# A nanobody against a sugar transporter's IIA subunit

Our starting design is a nanobody that sits against helices of PTS lactose/cellobiose transporter subunit IIA from Latilactobacillus curvatus. Every structure and binding effect we discuss comes from computation, with nothing measured.

The target, possibly one domain of the protein: MENMEEISFNIITYSGQAKANVMAAIDASRKFTGDKAEIEALVTEARNHLKTAQESHFKVLSQYAKDQVNIIDPLYMHAEDQMMSAETFLDFANELIETNIALYELRGRLK

The starting nanobody: DVQLQASGGGSVQAGGSLRLSCVASQNSFIFYLMGWYRQVPGSQRERVALIDDGFRAYAGSVEGRFTISRDNAKNSIYLQMNNLKPEDSAVYYCRAIGPKTYWGQGTQVTVSS

Predicted starting complex, target first:
Amino acid sequence: MENMEEISFNIITYSGQAKANVMAAIDASRKFTGDKAEIEALVTEARNHLKTAQESHFKVLSQYAKDQVNIIDPLYMHAEDQMMSAETFLDFANELIETNIALYELRGRLK
Amino acid sequence: DVQLQASGGGSVQAGGSLRLSCVASQNSFIFYLMGWYRQVPGSQRERVALIDDGFRAYAGSVEGRFTISRDNAKNSIYLQMNNLKPEDSAVYYCRAIGPKTYWGQGTQVTVSS
């Protein structure tokens, strides 16, 4: 493994960017006015960032398998935790976005 | 872009304490990996401390003496520096680590013997 710090930084930062885009998508859904384009763009960008983190993670796993590495690296462990956190957050965000859109449609019927 | 403003440097005698602050612009600060770095003229910047969520890491030369912390409500990170030594004299920089790295302006720390 040539640079575990750099790989760990990449996983952490792209996971963080995915979370930021998910939060922006949720916020946009709270302000929804009938056009989903902004929400869909933010979710797509979040998924692309998460994919980048996942690809870096896969490279590390492949290299560990080849080298039979059993060294514990706390920074890399944190990187894995942040990637899993981002995956979970994205999985739940769609439900919250759907709920916010449904609330908008309900308000339109009540007025 | 993230803008970072570092402050809290100064002169202190060996054994003293200082607390550095770094304030980030509004955006998604909570999702950035943050750190403190220091540089002595003629040398490369050296990592002093990192913070992300509940994770913290320190350079061996400062472990037990320095504490990094974060206040998300104030978009700030801090570096509490205790038991300062002349070797700790440097310009200290905060860093926001993302797909693009952002650096704060340095703040000078001078420790006299």
């Amino acid at each position: 493994m040539e640079n575990m710090e750099e790989i760990s930084f990449n996983i952490i930062t792209y996971s963080g960017q995915a979370k930021a885009n998910v939060m922006a998508a949720i916020d946009a859904s709270r302000k929804f006015t009938g056009d989903k384009a902004e929400i869909e763009a933010l979710v797509t960008e979040a998924r692309n960032h998460l994919k980048t983190a996942q690809e870096s993670h896969f490279k590390v796993l492949s290299q560990y398998a080849k080298d039979q590495v059993n060294i514990i690296d706390p920074l890399y462990m944190h990187a894995e935790d942040q990637m899993m956190s981002a995956e979970t957050f994205l999985d739940f965000a769609n439900e919250l976005i759907e709920t916010n859109i449904a609330l908008y449609e309900l308000r339109g019927r009540l007025k | 872009d993230v803008q970072l403003q570092a402050s809290g440097g100064g002169s202190v005698q060996a054994g003293g304490s200082l607390r550095l602050s770094c304030v980030a612009s509004q955006n998604s600060f909570i999702f950035y990996l943050m750190g403190w770095y220091r540089q002595v003229p003629g040398s490369q910047r050296e990592r002093v401390a990192l913070i992300d969520d509940g994770f913290r890491a320190y350079a061996g030369s400062v472990e037990g003496r320095f504490t990094i912390s974060r206040d998300n409500a104030k978009n700030s990170i801090y570096l509490q520096m205790n038991n300062l030594k002349p070797e700790d004299s440097a310009v200290y920089y905060c860093r926001a680590i993302g797909p693009k790295t952002y650096w704060g302006q340095g703040t000078q720390v001078t420790v006299s013997s």

Numbering runs sequentially along each chain, without an antibody scheme. The binder's Leu33, Leu50 and Ile97 gather around target Phe9, while its framework Arg47 forms a salt bridge with Glu5. In CDR2, Phe55 lies against target Pro74, Leu75 and His78, and Asp52 and Asp53 hydrogen-bond to His78 and Gln82, respectively. Binder Phe31 covers target Gly16, Lys19, Ala20 and Met23, and Pro99 meets Tyr14 and Gln17.

Each design makes substitutions in the binder that leads so far, the incumbent, and is compared with it.

## CDR3 and CDR2 against the helices

We begin in CDR3 with p.Ile97Leu, which is predicted to be very harmful. Ile97 rests on target Phe9, and with leucine the binder finds no reliable placement. Both residues are equally large and hydrophobic, so the position of the branch probably matters.

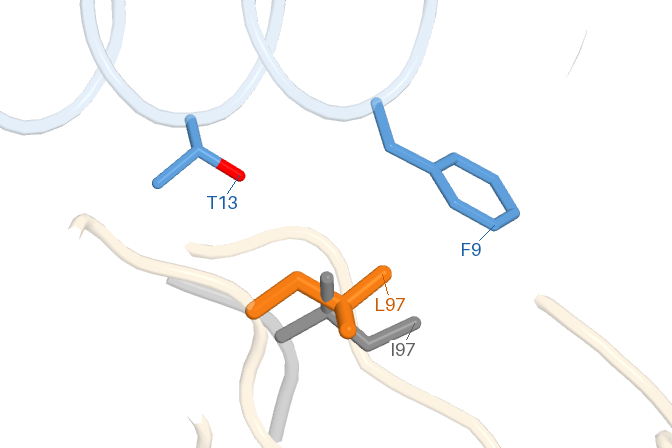
The substitution p.Ile97Leu beside Phe9 and Thr13, with the old side chain gray, the new one orange and target residues blue. Dashes in these pictures mark polar contacts in a single prediction; the text follows the consensus of the predictions, so the two can differ.

Together, p.Phe55Trp, p.Gly98Ser and p.Pro99Leu are predicted to be helpful, and this design becomes the incumbent. Trp55 spreads a larger ring over the same target Pro74, Leu75 and His78. Ser98, like glycine, only grazes Thr13, and Leu99 keeps Gln17 but leaves Tyr14. Elsewhere, binder Tyr32 gains Thr13 and Gly16, Tyr37 hydrogen-bonds to Glu5, and Phe31 releases Gly16, Lys19 and Ala20. We cannot credit any single substitution.

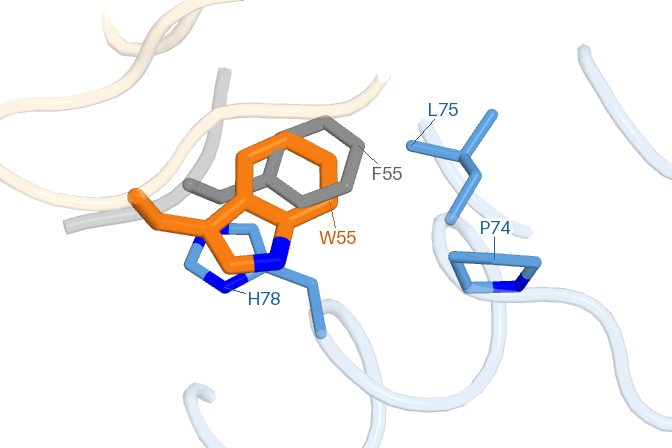
The substitution p.Phe55Trp with target Pro74, Leu75 and His78.

Next, p.Trp55His is predicted to be severely harmful. Tryptophan's packing on target Pro74, Leu75 and His78 gives way to an uncertain pose. Histidine is aromatic too, but presumably too small and polar for this patch.

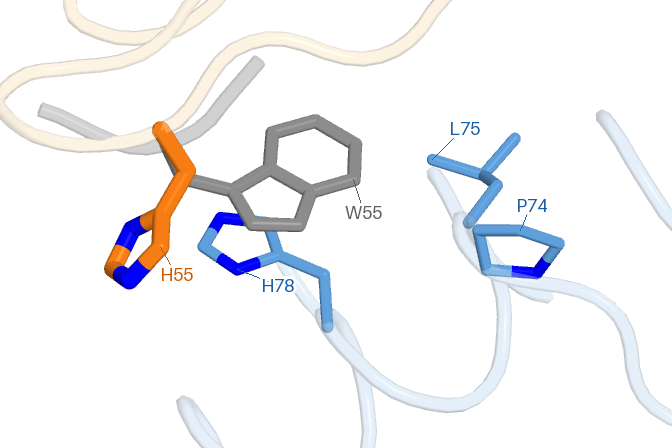
The p.Trp55His variant laid onto the earlier pose, near target Pro74, Leu75 and His78.

The prediction for p.Tyr32Val, p.Asp52Ser and p.Leu99Tyr combined is strongly harmful. In the incumbent, Tyr32 lies along target Thr13, Gly16 and Gln17 and hydrogen-bonds to Gln17, Asp52 bonds to His78, and Leu99 touches Gln17. The variant has no dependable pose. Shortening the hydrogen-bonding side chains could explain this, but the effects are inseparable.

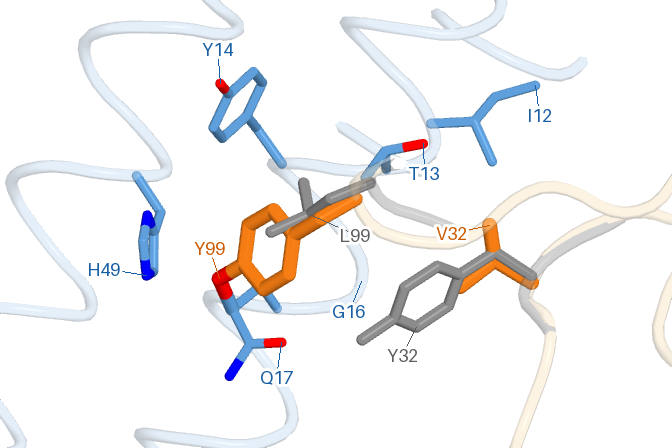
The substitutions p.Leu99Tyr and p.Tyr32Val around target Thr13, Tyr14, Gly16 and Gln17.

## Around the target's Gln17 and Pro74

On its own, p.Leu99Ile is predicted to be harmful. The side chain trades target Gln17 for Tyr14. Binder Leu50 gains Phe9, while Arg47 loses a salt bridge to Asp73 and its contact with Leu75. Leaving Gln17 may be the cost, though the contacts do not settle it.

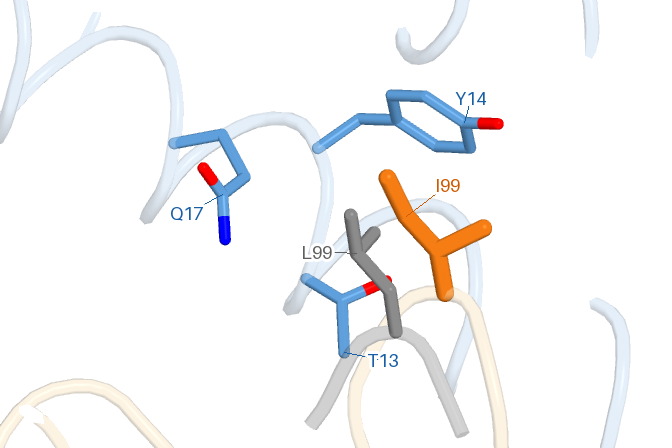
The substitution p.Leu99Ile near target Thr13, Tyr14 and Gln17.

At the same position, p.Leu99Phe comes out as harmless in the prediction, with no real gain. The ring keeps target Gln17 and adds Thr13 and Tyr14, and binder Ser98 makes a backbone hydrogen bond to Thr13. More contact need not mean a better design, and Leu99 stays.

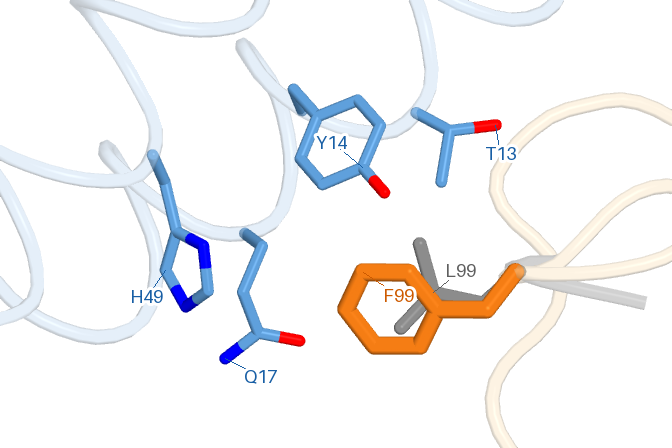
The substitution p.Leu99Phe beside target Thr13, Tyr14 and Gln17.

In CDR2, p.Ala57Leu is predicted to be helpful and gives us a new incumbent. Alanine hardly reaches target Pro74, whereas leucine settles against both Pro74 and Leu75, plausibly burying more nonpolar surface. Binder Leu50 also gains Phe9. The design advances even though Tyr32 loses Thr13 and Arg47 loses Asp73 and Leu75.

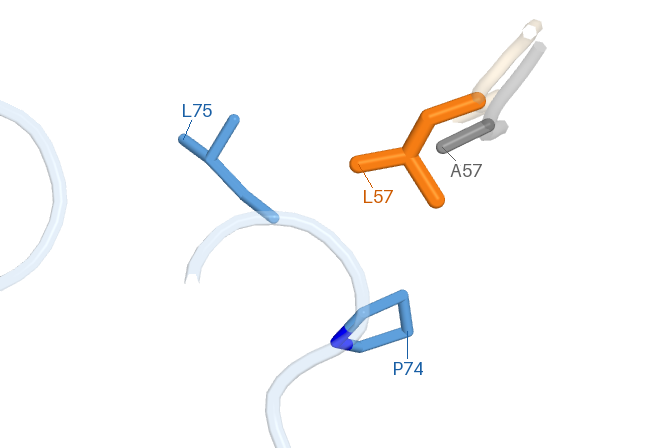
The substitution p.Ala57Leu with target Pro74 and Leu75.

## The cluster around the target's Phe9

Now take p.Leu33Gly, p.Arg95Tyr and p.Ile97Val, a combination predicted to be very harmful. All three original residues touch target Phe9, and Arg95 also forms salt bridges with Glu5 and Glu6. No credible pose remains, perhaps because the design removes both nonpolar bulk and a complementary charge.

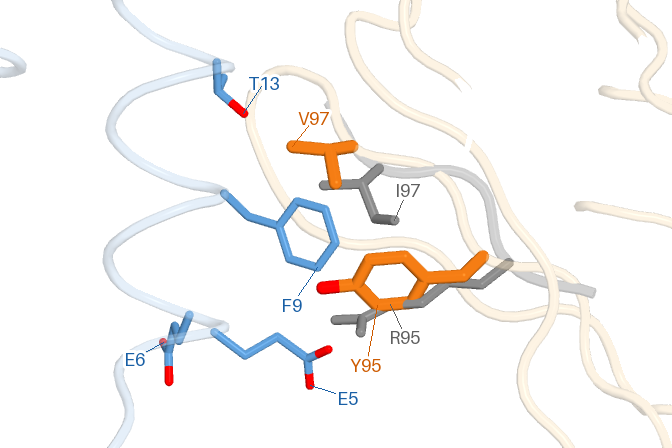
The substitutions p.Arg95Tyr and p.Ile97Val near target Glu5, Glu6, Phe9 and Thr13.

A related set, p.Leu33Ala, p.Leu57Phe and p.Arg95Tyr, is also predicted to be highly harmful. It alters Leu33 and Arg95 at target Phe9, along with Leu57 at Pro74 and Leu75, and the placement again becomes uncertain. Both sets shrink residue 33 and remove the arginine, so those changes are suspects, but neither is isolated.

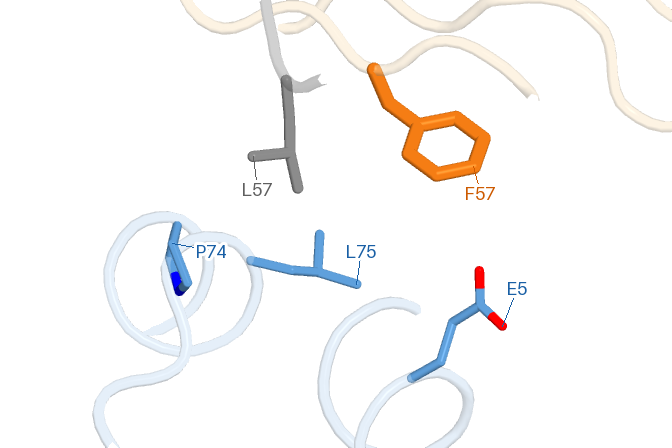
The substitution p.Leu57Phe with target Glu5, Pro74 and Leu75.

## The loop contacts at Gln17, His78 and Thr13

With p.Leu99Val, the predicted effect is neutral. Leu99, which in this incumbent touches target Thr13, Tyr14 and Gln17, gives way to a valine touching only Gln17, while binder Ser98 gains a backbone hydrogen bond to Thr13. Valine branches like isoleucine, so branching alone is unlikely to explain isoleucine's result. We keep leucine.

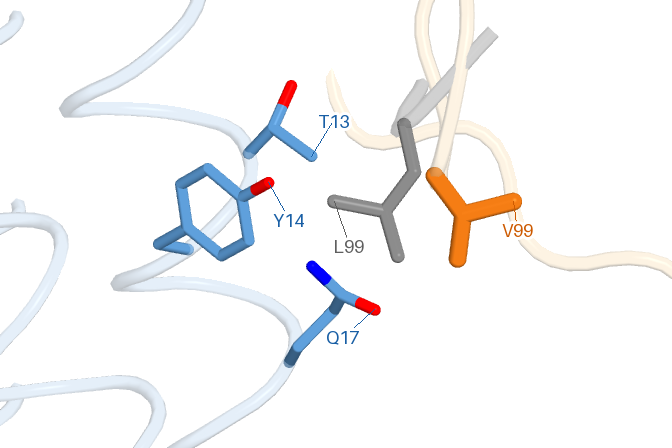
The substitution p.Leu99Val near target Thr13, Tyr14 and Gln17.

For p.Trp55Asn, the prediction is a very harmful effect. Trp55 now lies on target Leu75 and His78, and asparagine leaves the binder without a settled pose. As with histidine, a smaller polar group seems a poor replacement for a broad hydrophobic ring.

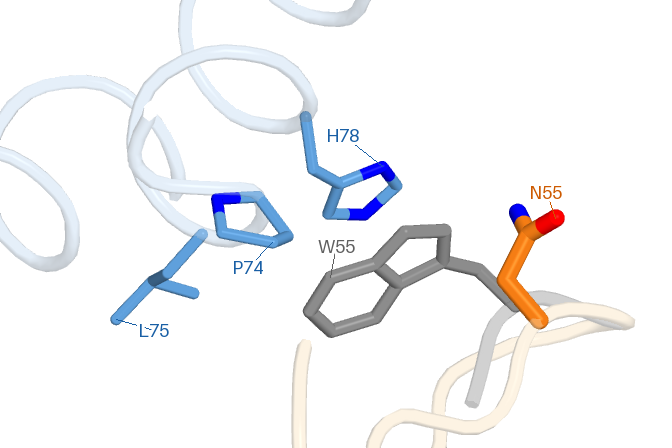
The substitution p.Trp55Asn beside target Pro74, Leu75 and His78.

Back in CDR3, p.Ser98Tyr is predicted to be harmless, without displacing the incumbent. Serine just brushes target Thr13, and tyrosine bonds to it through the backbone, which needs no particular side chain. Binder Tyr32 gains Thr13 and a hydrogen bond to the Gln17 backbone, while Leu99 loses Tyr14.

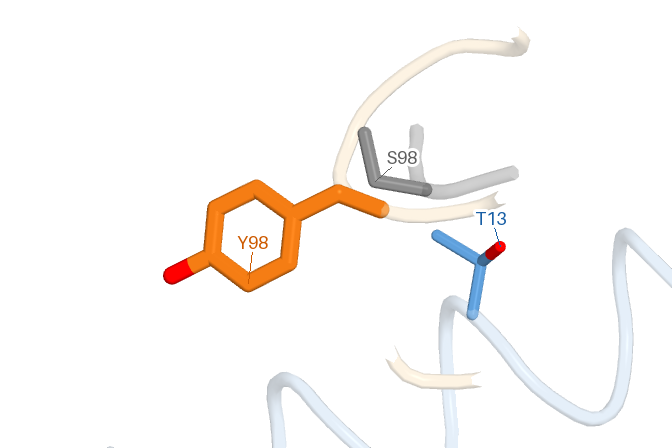
The substitution p.Ser98Tyr next to target Thr13.

## The target's Ile12 and its neighbors

In CDR1, p.Leu33Val is predicted to be helpful, and we carry it forward. The incumbent's leucine touches only target Phe9, but valine meets both Phe9 and Ile12, and neighboring Tyr32 recovers Thr13. The shorter hydrophobic side chain may let the loop sit more snugly on the helix.

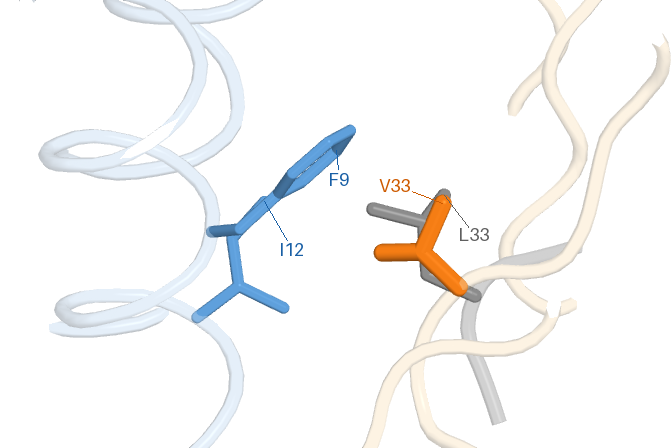
The substitution p.Leu33Val with target Phe9 and Ile12.

Then comes p.Asp52Gln, predicted to make essentially no difference. Aspartate packs against and hydrogen-bonds to target His78, whereas glutamine hydrogen-bonds to His78 and Gln82. The negative charge therefore seems dispensable when the bond is kept. Asp52 stays.

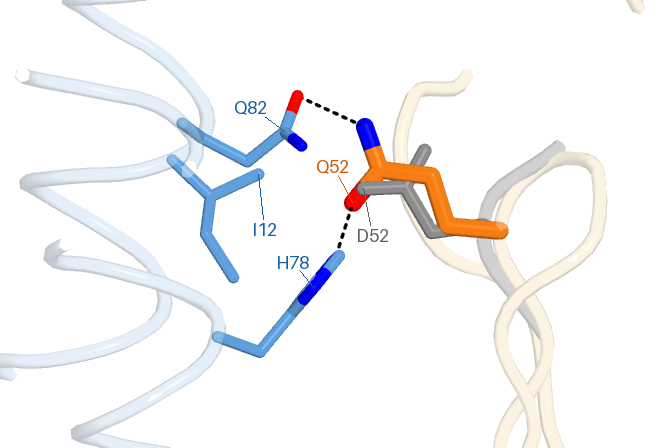
The substitution p.Asp52Gln among target Ile12, His78 and Gln82.

## Along the helix from Glu5 to Gln17

Jointly, p.Leu50Ser, p.Arg95Asn and p.Ser98Asn are predicted to be very harmful. Leu50 covers target Phe9 and Leu75, and Arg95 holds Glu5, Glu6 and Phe9, but neither replacement keeps a stable contact. The binder shifts: Asn98 leaves serine's spot near Thr13 to bond with Gln17, Phe31 returns to Gly16, Lys19 and Ala20, and Tyr32 loses Thr13, Gly16 and its Gln17 bond. The new contacts apparently cannot replace the old.

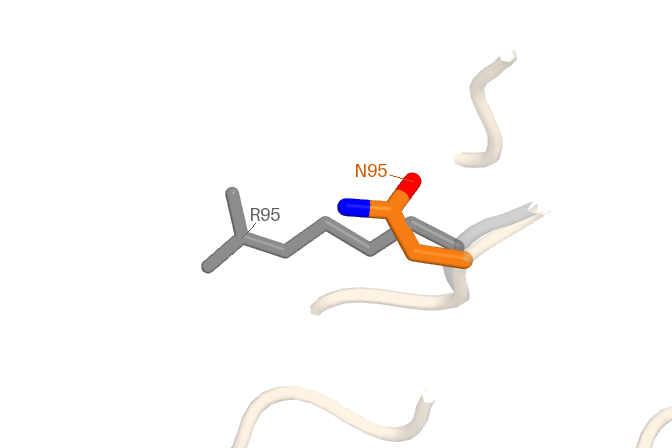
The substitution p.Arg95Asn, with the old binder laid onto the new pose and no target residue close enough to draw.

We find p.Ser98Ala predicted to be harmless, though no better. Both residues merely skim target Thr13, which suggests that the hydroxyl contributes little. The incumbent keeps serine.

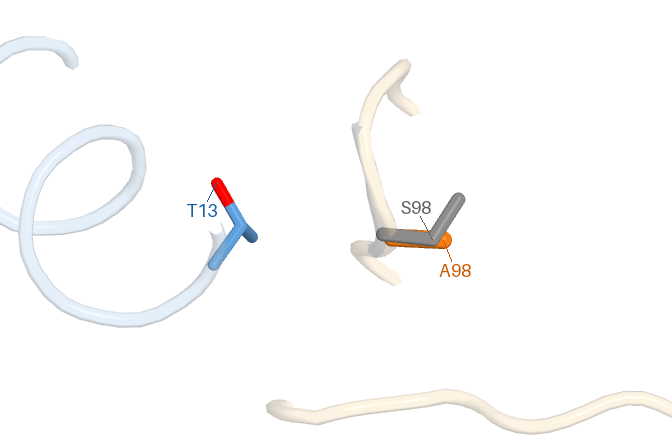
The substitution p.Ser98Ala next to target Thr13.

By itself, p.Arg95Ser is predicted to be harmful. Serine gives up the salt bridges to target Glu5 and Glu6 and the packing on Phe9. Binder Leu99 picks up Asn10, but Tyr32 loses Thr13, Gly16 and its Gln17 bond. Arginine's length and charge thus appear to steady the wider interface.

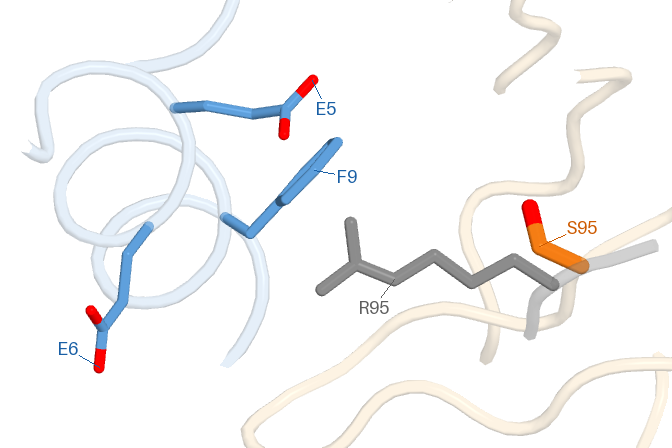
The substitution p.Arg95Ser near target Glu5, Glu6 and Phe9.

## What this surface asks of a binder

The best design carries p.Leu33Val, p.Phe55Trp, p.Ala57Leu, p.Gly98Ser and p.Pro99Leu. It is predicted to be far better than the start, with moderate confidence in its modelled interface.

Its sequence: DVQLQASGGGSVQAGGSLRLSCVASQNSFIFYVMGWYRQVPGSQRERVALIDDGWRLYAGSVEGRFTISRDNAKNSIYLQMNNLKPEDSAVYYCRAISLKTYWGQGTQVTVSS

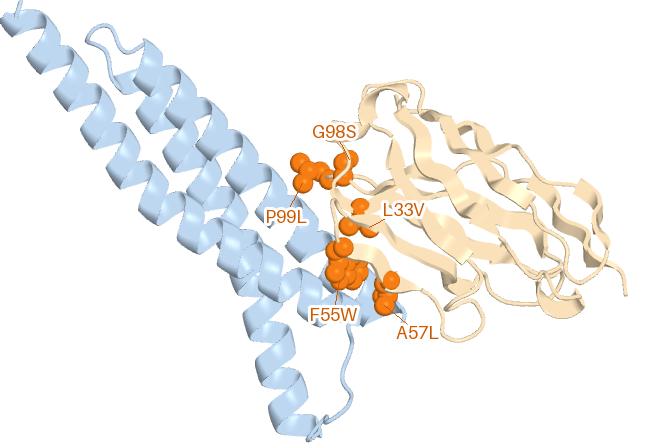
The whole final complex, with the target pale blue, the binder pale orange and side chains that differ from the start as orange spheres.

The predictions favor a closely fitted hydrophobic cluster around target Phe9, made of binder Val33, Leu50 and Ile97. Beside it, they favor the long, positive Arg95 facing target Glu5 and Glu6, with binder Arg47 and Tyr37 also engaging Glu5. On the target's Pro74, Leu75 and His78 patch, they favor a large hydrophobic ring at binder position 55 and leucine at 57.

Around this core, binder Tyr32 lies along target Thr13 to Gln17, although it is never tested alone. Position 52 accepts either aspartate or glutamine as a partner for target His78. Position 98 tolerates serine, alanine or tyrosine, and position 99 leucine, phenylalanine or valine.

The predictions argue against smaller polar residues at binder position 55, leucine at 97, isoleucine at 99 and loss of Arg95, and against stripping several side chains from around target Phe9 at once.